# Interface substitutions in a minibinder against a Tolumonas DUF2750 protein

The target is a DUF2750 domain-containing protein from Tolumonas: MSYELTELERNAALRLNADYRYDHFISKVARSGELWALKDENGLLFLKSDNDETCLPVWPHAEYAQLWAVGDQAHYQPQSITLKIWLERWTDGLTQDGIAVTVFPIQGEENLVEEPSELAESLNKKLEQYAQEA

The starting design is an 89-residue minibinder: MSFEEELLKIAKKAFKKDGYTPKEIKKMNIDFAKLVGKYLDKLPSKEEKLKALKKIRKIVEEVVKKNPKYEVFKDEFIDILFEAKKKLQ

Modelled complex:
């Protein structure tokens, strides 16, 4: 179940730079337990980094994924991934395949590329923090 | 001025119509950490400081709930409160 995303929060989040979008992603995903990719009938959307690395784009909410899907990519649909499955299976699978992660990318902006293991470490640290806050 | 009023002033200063900058977020975080420290320094015990941090957390959540645009700042504030709690322990 995705978190409620108001127009006011959405507009504010889209103005964050890449580092703050990363932090926002970590916090939202750790709280909601899900993240979003883009998928069509042939599979997941992958991107190329400036270094020609294959990257999986991920977002904290389906609406942000939808905003990415323009032009030739407009047929892609948001696909949720539970955080549990991400940490248990996707992290290792992406690492084995040599696929990096681009976190909360925005068209026309600078975007972070992160190793799956580093992203998993950040998510696990935030989960531990939230467990201690309870 | 109440803690809530000071928090609103900090968030409003950092937030610009239709945007804000990383420099303004950094200043906001410094101002909030100082506000928390000022509030805690008036309290004589670890137990009272821990109770105050819980109260401040609720104030942050209520302010953000009433002002959804500040949702982008909420976890910055919560992280600062968490670090303050860890220093007391």
């Amino acid at each position: 179940m995705s978190y409620e995303l108001t127009e006011l929060e959405r507009n504010a989040a889209l103005r964050l730079n890449a580092d703050y979008r990363y932090d926002h992603f970590i916090s939202k995903v750790a709280r909601s337990g899900e993240l979003w990719a883009l998928k069509d009938e042939n599979g997941l959307l992958f991107l190329k980094s400036d270094n020609d690395e294959t990257c999986l784009p991920v977002w904290p909410h389906a609406e942000y994924a939808q905003l990415w899907a323009v032009g030739d990519q407009a047929h892609y649909q948001p696909q949720s991934i539970t955080l549990k499955i991400w940490l248990e299976r996707w992290t290792d699978g992406l690492t084995q395949d040599g696929i990096a992660v681009t976190v909360f990318p925005i068209q026309g902006e600078e975007n972070l590329v992160e190793e799956p293991s580093e992203l998993a470490e950040s998510l696990n640290k935030k989960l531990e923090q939230y467990a201690q806050e309870a | 001025m109440s803690f809530e009023e000071e928090l609103l002033k900090i968030a409003k200063k950092a937030f610009k119509k239709d945007g804000y900058t990383p420099k303004e977020i950094k200043k906001m975080n410094i101002d909030f950490a100082k506000l928390v420290g000022k509030y805690l320094d008036k309290l004589p015990s670890k137990e009272e400081k821990l109770k105050a941090l819980k109260k401040i957390r609720k104030i942050v959540e209520e302010v953000v709930k009433k002002n959804p645009k500040y949702e982008v700042f909420k976890d910055e504030f919560i992280d600062i409160l968490f670090e303050a709690k860890k220093k007391l322990q």

The site is mostly helical. Target Leu8, Ala12, Ala13, Leu16 and Tyr20 provide nonpolar surface, while Lys28, Arg31 and the stretch from Lys126 to Glu133 are largely charged or polar. The binder meets them mainly with helix 4, assisted by helices 2 and 3 and a loop. All structures and binding effects described here are inferred by computation rather than observed.

## Helices 3 and 4 opposite target Arg31

The first variant, R57G in helix 3, is expected to be a much weaker binder than the start, which remains the working design. Binder Arg57 forms a salt bridge with target Glu133, despite lying near the positive target Arg31. With glycine, no reliable complex is modelled, perhaps because the bridge is lost or the helix loosens.

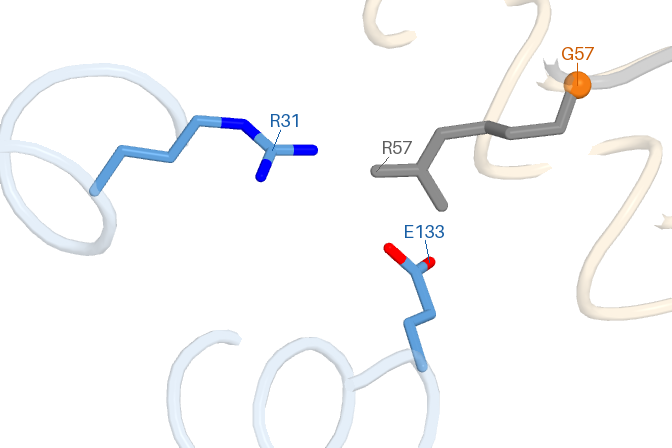
R57G beside target Arg31 and Glu133, with the old side chain in gray, the new in orange and target residues in blue. The close-ups each come from a single predicted structure, whose polar contacts are dashed; only those that persist from model to model count as bonds in the text.

Together, D75N and I78E in helix 4 are predicted to improve binding greatly. Binder Asp75 pairs with target Arg31 and hydrogen-bonds to Tyr130; Asn75 bonds instead to target Lys126, still resting on Ser27. Binder Glu78 takes over the Arg31 salt bridge from a position where isoleucine makes little contact. Neither substitution can be credited alone, and both enter the working design.

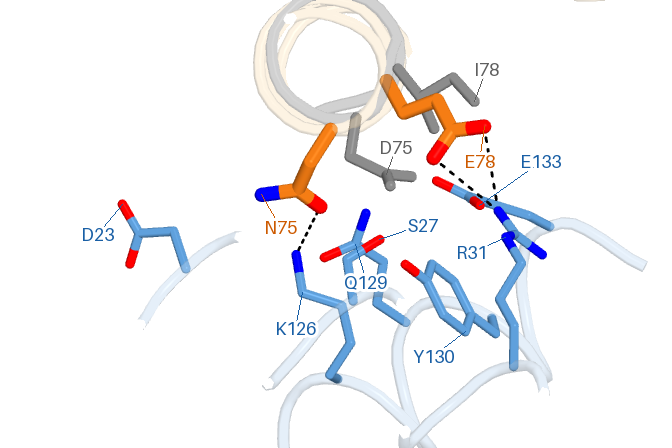
D75N and I78E among target Ser27, Arg31, Lys126 and Tyr130.

Predicted binding is sharply reduced by E78P. The carboxylate that pairs with target Arg31 is removed, and the binder's placement becomes uncertain. Proline, which lacks a backbone amide hydrogen, may also distort helix 4.

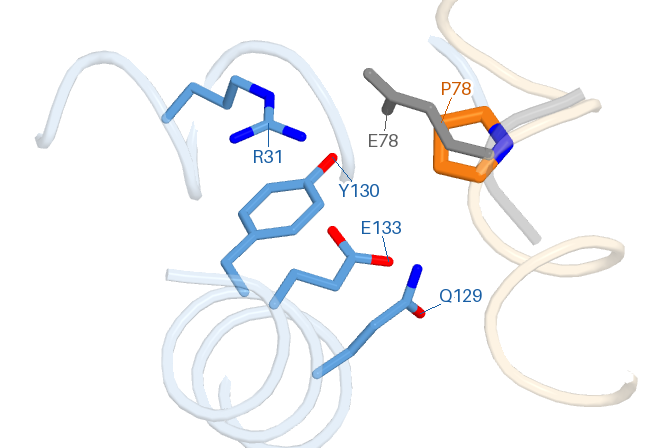
E78P laid onto the earlier design's pose, near target Arg31 and Glu133.

## The two ends of helix 4

K69E is expected to enhance affinity and is carried forward. Binder Lys69 only grazes target Leu8, Glu9 and Ala12, whereas Glu69 lies against Leu8, although binder Glu71 loses its packing with target Lys28. No new salt bridge appears, so the benefit may come from packing, or from a negative charge stabilizing the helix's amino-terminal end.

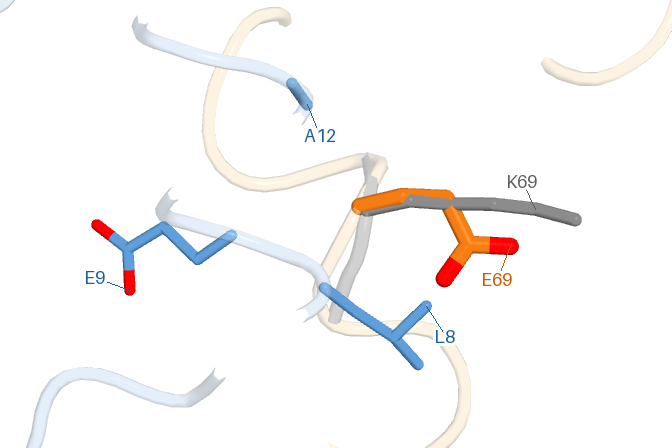
K69E opposite target Leu8, Glu9 and Ala12.

Toward the other end, F82M gives a far poorer predicted binder. Both side chains touch target Gln129, Gln132 and Glu133, so the contacts do not explain the loss. A rigid, flat ring may cover this surface better than a flexible chain.

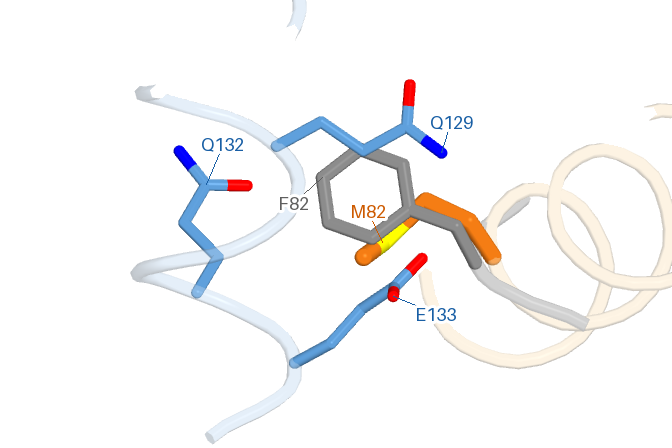
F82M against target Gln129, Gln132 and Glu133.

E69D is predicted to impair binding severely. Aspartate keeps the charge but is one methylene shorter than the glutamate that reaches target Leu8, and no dependable binding mode emerges. Negative charge alone therefore seems insufficient here.

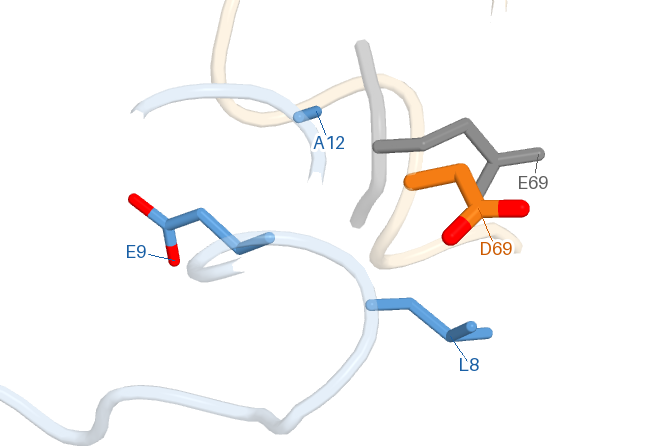
E69D near target Leu8, Glu9 and Ala12.

## Helix 2 and the contact face of helix 4

In helix 2, I25E is expected to reduce affinity. Binder Ile25 rests on target Tyr20; glutamate keeps that contact and adds a hydrogen bond, while contacts shift elsewhere. The bond probably fails to repay the cost of drawing a charge partly out of water.

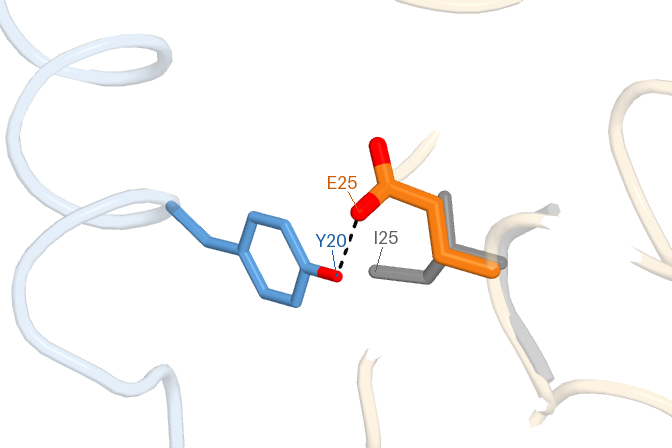
I25E beside target Tyr20.

Combining N75G with K85E yields a much poorer predicted binder. Gly75 loses the hydrogen bond to target Lys126 and most contact with Ser27, while Glu85 gives up lysine's bond to the backbone of target Gln132. Binder Phe82 also leaves target Glu133, though binder Glu78 gains a bond to target Tyr130. Either substitution could be responsible.

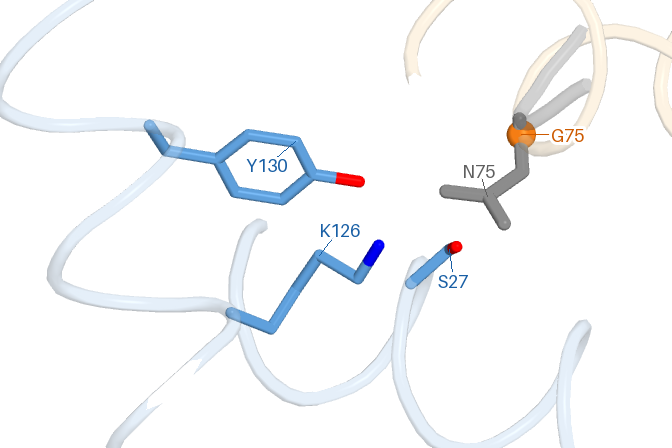
N75G with target Ser27, Lys126 and Tyr130.

The pair P22W and E71Y is expected to reduce affinity greatly. In the working design, Pro22 of helix 2 sits on target Tyr20, and Glu71 of helix 4 lies against target Glu9 while pairing with Lys28. With two bulky aromatics the binder cannot be placed reliably, and their effects cannot be separated.

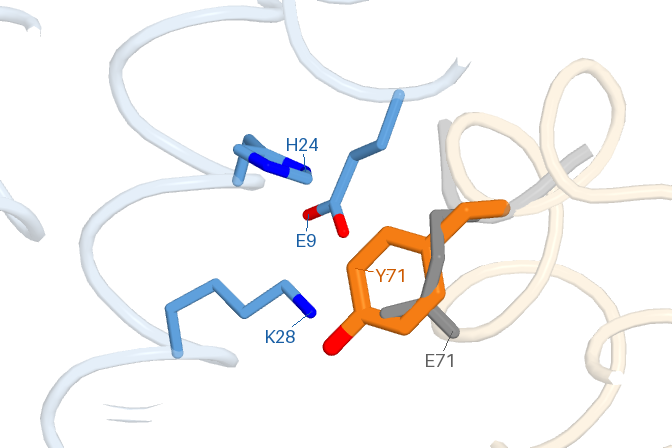
E71Y superimposed on the earlier design's pose, with target Glu9, His24 and Lys28.

E71F alone is also predicted to impair binding severely, and leaves no well-defined complex. Phenylalanine removes a like charge near target Glu9 but cannot form the salt bridge with target Lys28. That bridge may outweigh the repulsion, or the ring may simply not fit.

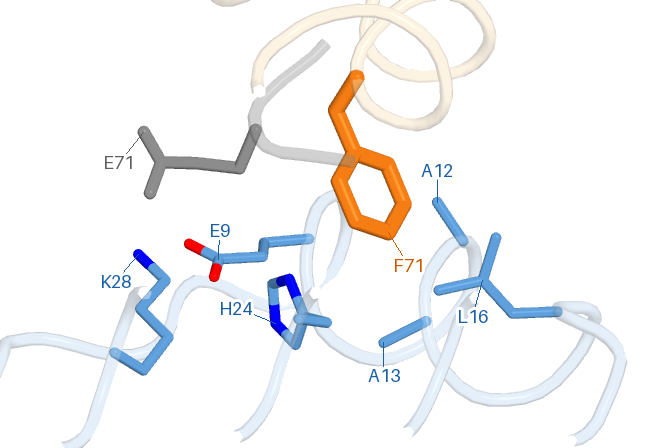
E71F near target Glu9, Leu16, His24 and Lys28.

With V72Y, predicted binding is greatly reduced. Binder Val72 nestles against target Ala12, Ala13 and Leu16, whereas the tyrosine variant finds no convincing position. Small alanines allow helices to approach closely, probably leaving too little room for a ring.

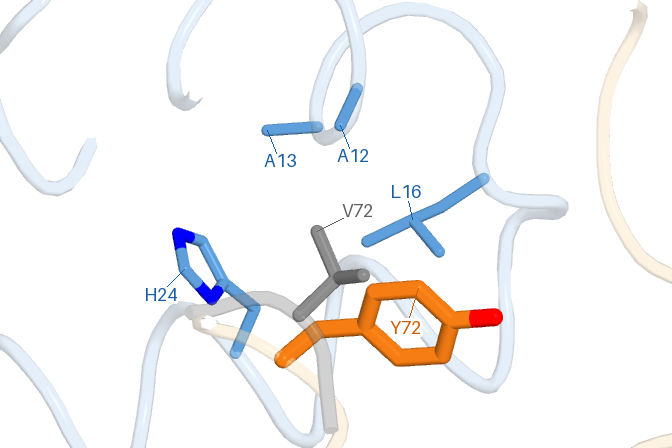
V72Y facing target Ala12, Ala13, Leu16 and His24.

The P68Y variant is expected to be a far weaker binder. Binder Pro68 touches target Thr6 and Leu8, and with tyrosine the modelled arrangement is uncertain. Proline may both fit compactly and shape the beginning of helix 4.

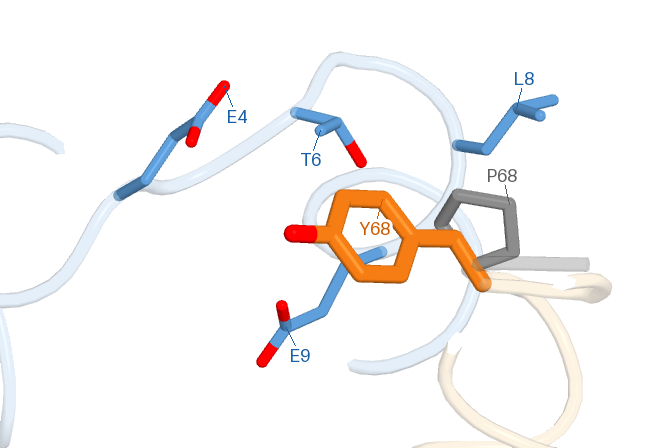
P68Y beside target Thr6 and Leu8.

E78G together with D79E is predicted to impair binding greatly. Binder Glu78 pairs with target Arg31, while binder Asp79 pairs with target Lys126 and hydrogen-bonds to Gln129. Removing one side chain and lengthening the other may disrupt this network, but the resulting complex is too uncertain to tell.

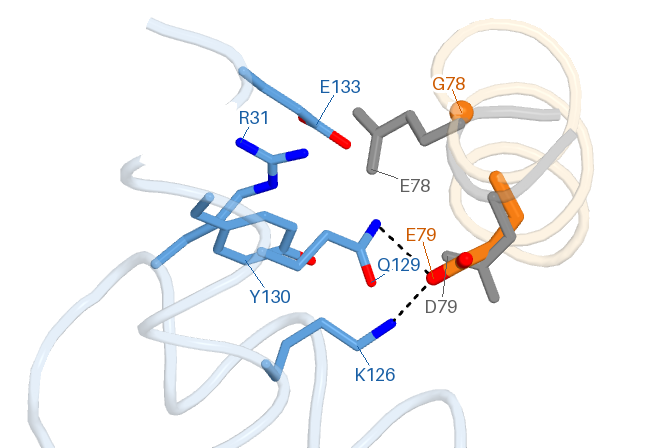
E78G and D79E near target Arg31, Lys126 and Gln129.

At the same positions, E78V with D79L is expected to reduce affinity sharply. Neither nonpolar side chain can replace the salt bridges to target Arg31 and Lys126, and again no trustworthy placement results. This patch appears to need polar partners, though the individual contributions are unresolved.

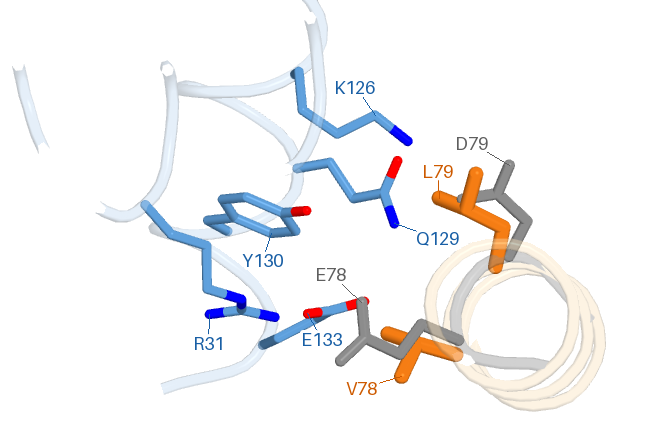
E78V and D79L laid onto the earlier design's pose, near target Arg31, Lys126 and Gln129.

## The binder loop and the middle of helix 4

In the binder loop, Y20I is predicted to improve binding and joins D75N, I78E and K69E in the working design. Binder Tyr20 hydrogen-bonds to the backbone of target Ala12 and touches Arg15 and Leu16; isoleucine keeps only the Leu16 contact. Elsewhere, binder Glu71 regains its packing with target Lys28. The contacts offer no clear explanation, but a compact aliphatic group may suit the leucine better.

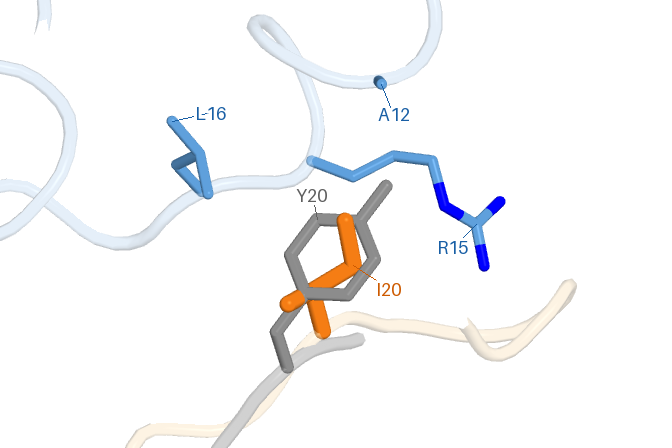
Y20I beside target Ala12, Arg15 and Leu16.

E78Y makes a poorer predicted binder. Tyrosine only brushes target Arg31, Gln129 and Glu133, and binder Arg57 stops packing against Glu133. The lost salt bridge to Arg31 seems worth more than relief from glutamate's like charge near Glu133.

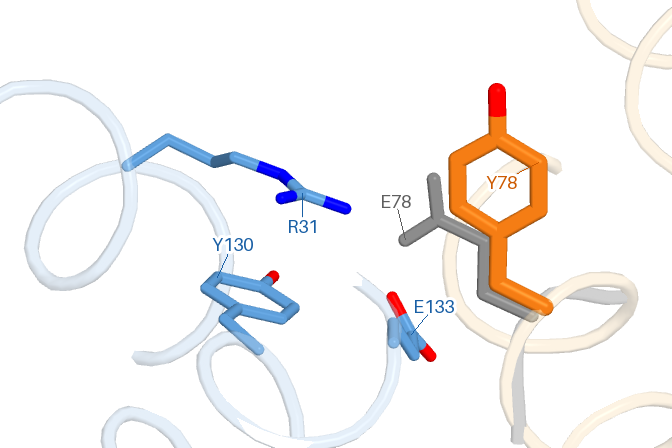
E78Y with target Arg31, Tyr130 and Glu133.

Predicted binding is reduced when K16E accompanies D79Q. Binder residues 16 and 17 lose their backbone hydrogen bonds to target Arg15. Binder Gln79 holds target Lys126 by a hydrogen bond in place of a salt bridge and no longer bonds to Gln129, while binder Lys85 releases target Gln132. The loss could arise in either region.

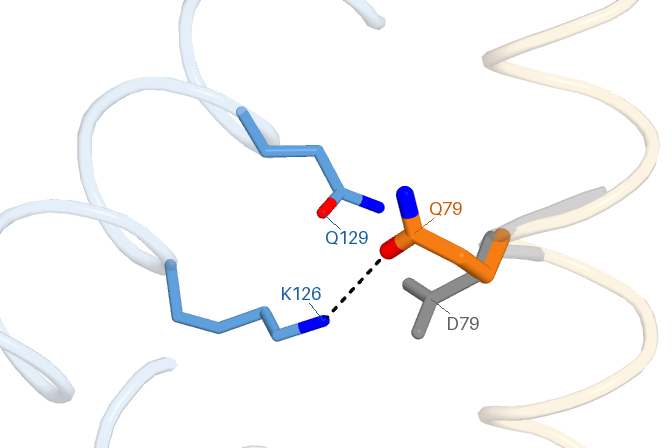
D79Q opposite target Lys126 and Gln129.

The loop substitution F15E is expected to reduce affinity. It exchanges packing against target Ala12 for a salt bridge with target Arg15, which loses its bond to the backbone of binder Lys17. The ion pair is apparently a poor trade for those contacts.

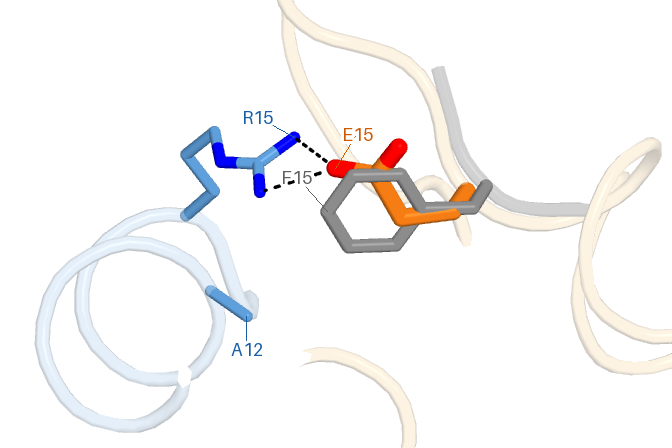
F15E near target Ala12 and Arg15.

N75E is predicted to impair binding greatly. Glutamate keeps the contact with target Ser27 and turns the hydrogen bond to Lys126 into a salt bridge, but also lies against target Asp23. Its extra length, or the meeting of two acidic side chains, may outweigh the bridge.

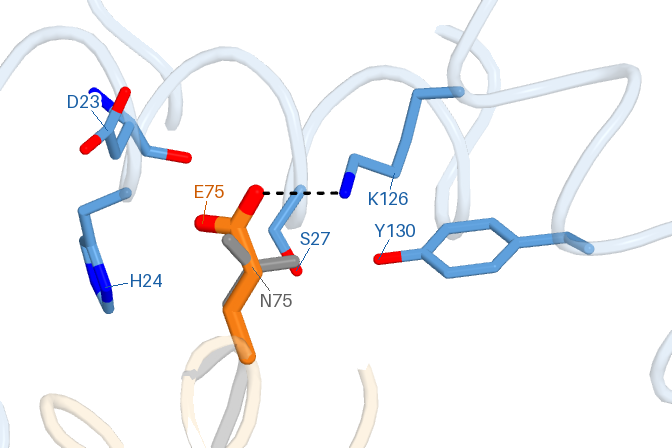
N75E among target Asp23, Ser27 and Lys126.

## The interface as a whole

The best design carries Y20I, K69E, D75N and I78E, and is expected to be a much stronger binder than the start: MSFEEELLKIAKKAFKKDGITPKEIKKMNIDFAKLVGKYLDKLPSKEEKLKALKKIRKIVEEVVKKNPEYEVFKNEFEDILFEAKKKLQ

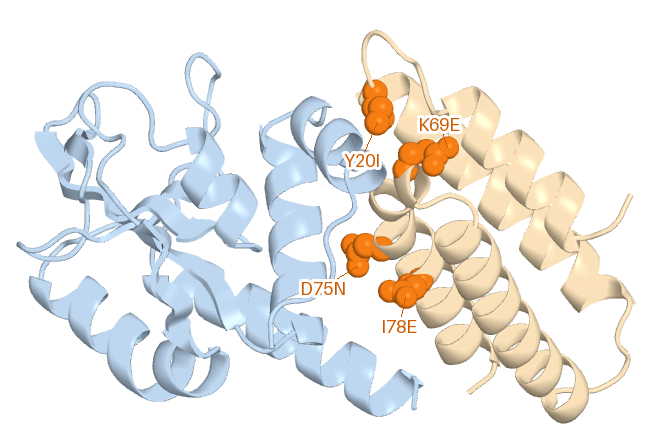
The final complex, with the target in pale blue, the binder in pale orange and side chains that differ from the start as orange spheres.

The predictions favor an interface carried by helix 4. Its first part fits closely, with Pro68 and Glu69 against target Leu8 and a small Val72 on the target's alanines. Acidic binder residues Glu71, Glu78 and Asp79 meet target Lys28, Arg31 and Lys126, respectively, alongside a neutral Asn75 and an aromatic Phe82. Outside this helix, nonpolar side chains are favored at binder positions 15, 20 and 25, facing target Ala12, Leu16 and Tyr20.

The predictions disfavor aromatic rings at binder positions 68, 71, 72 and 78, glutamate at 15, 25 and 75, shortening Glu69, and replacing the tested helical contacts, including Arg57, with glycine or proline. An added hydrogen bond or salt bridge is not enough to improve predicted binding on this target; the size and polarity of the side chain must also suit its surroundings.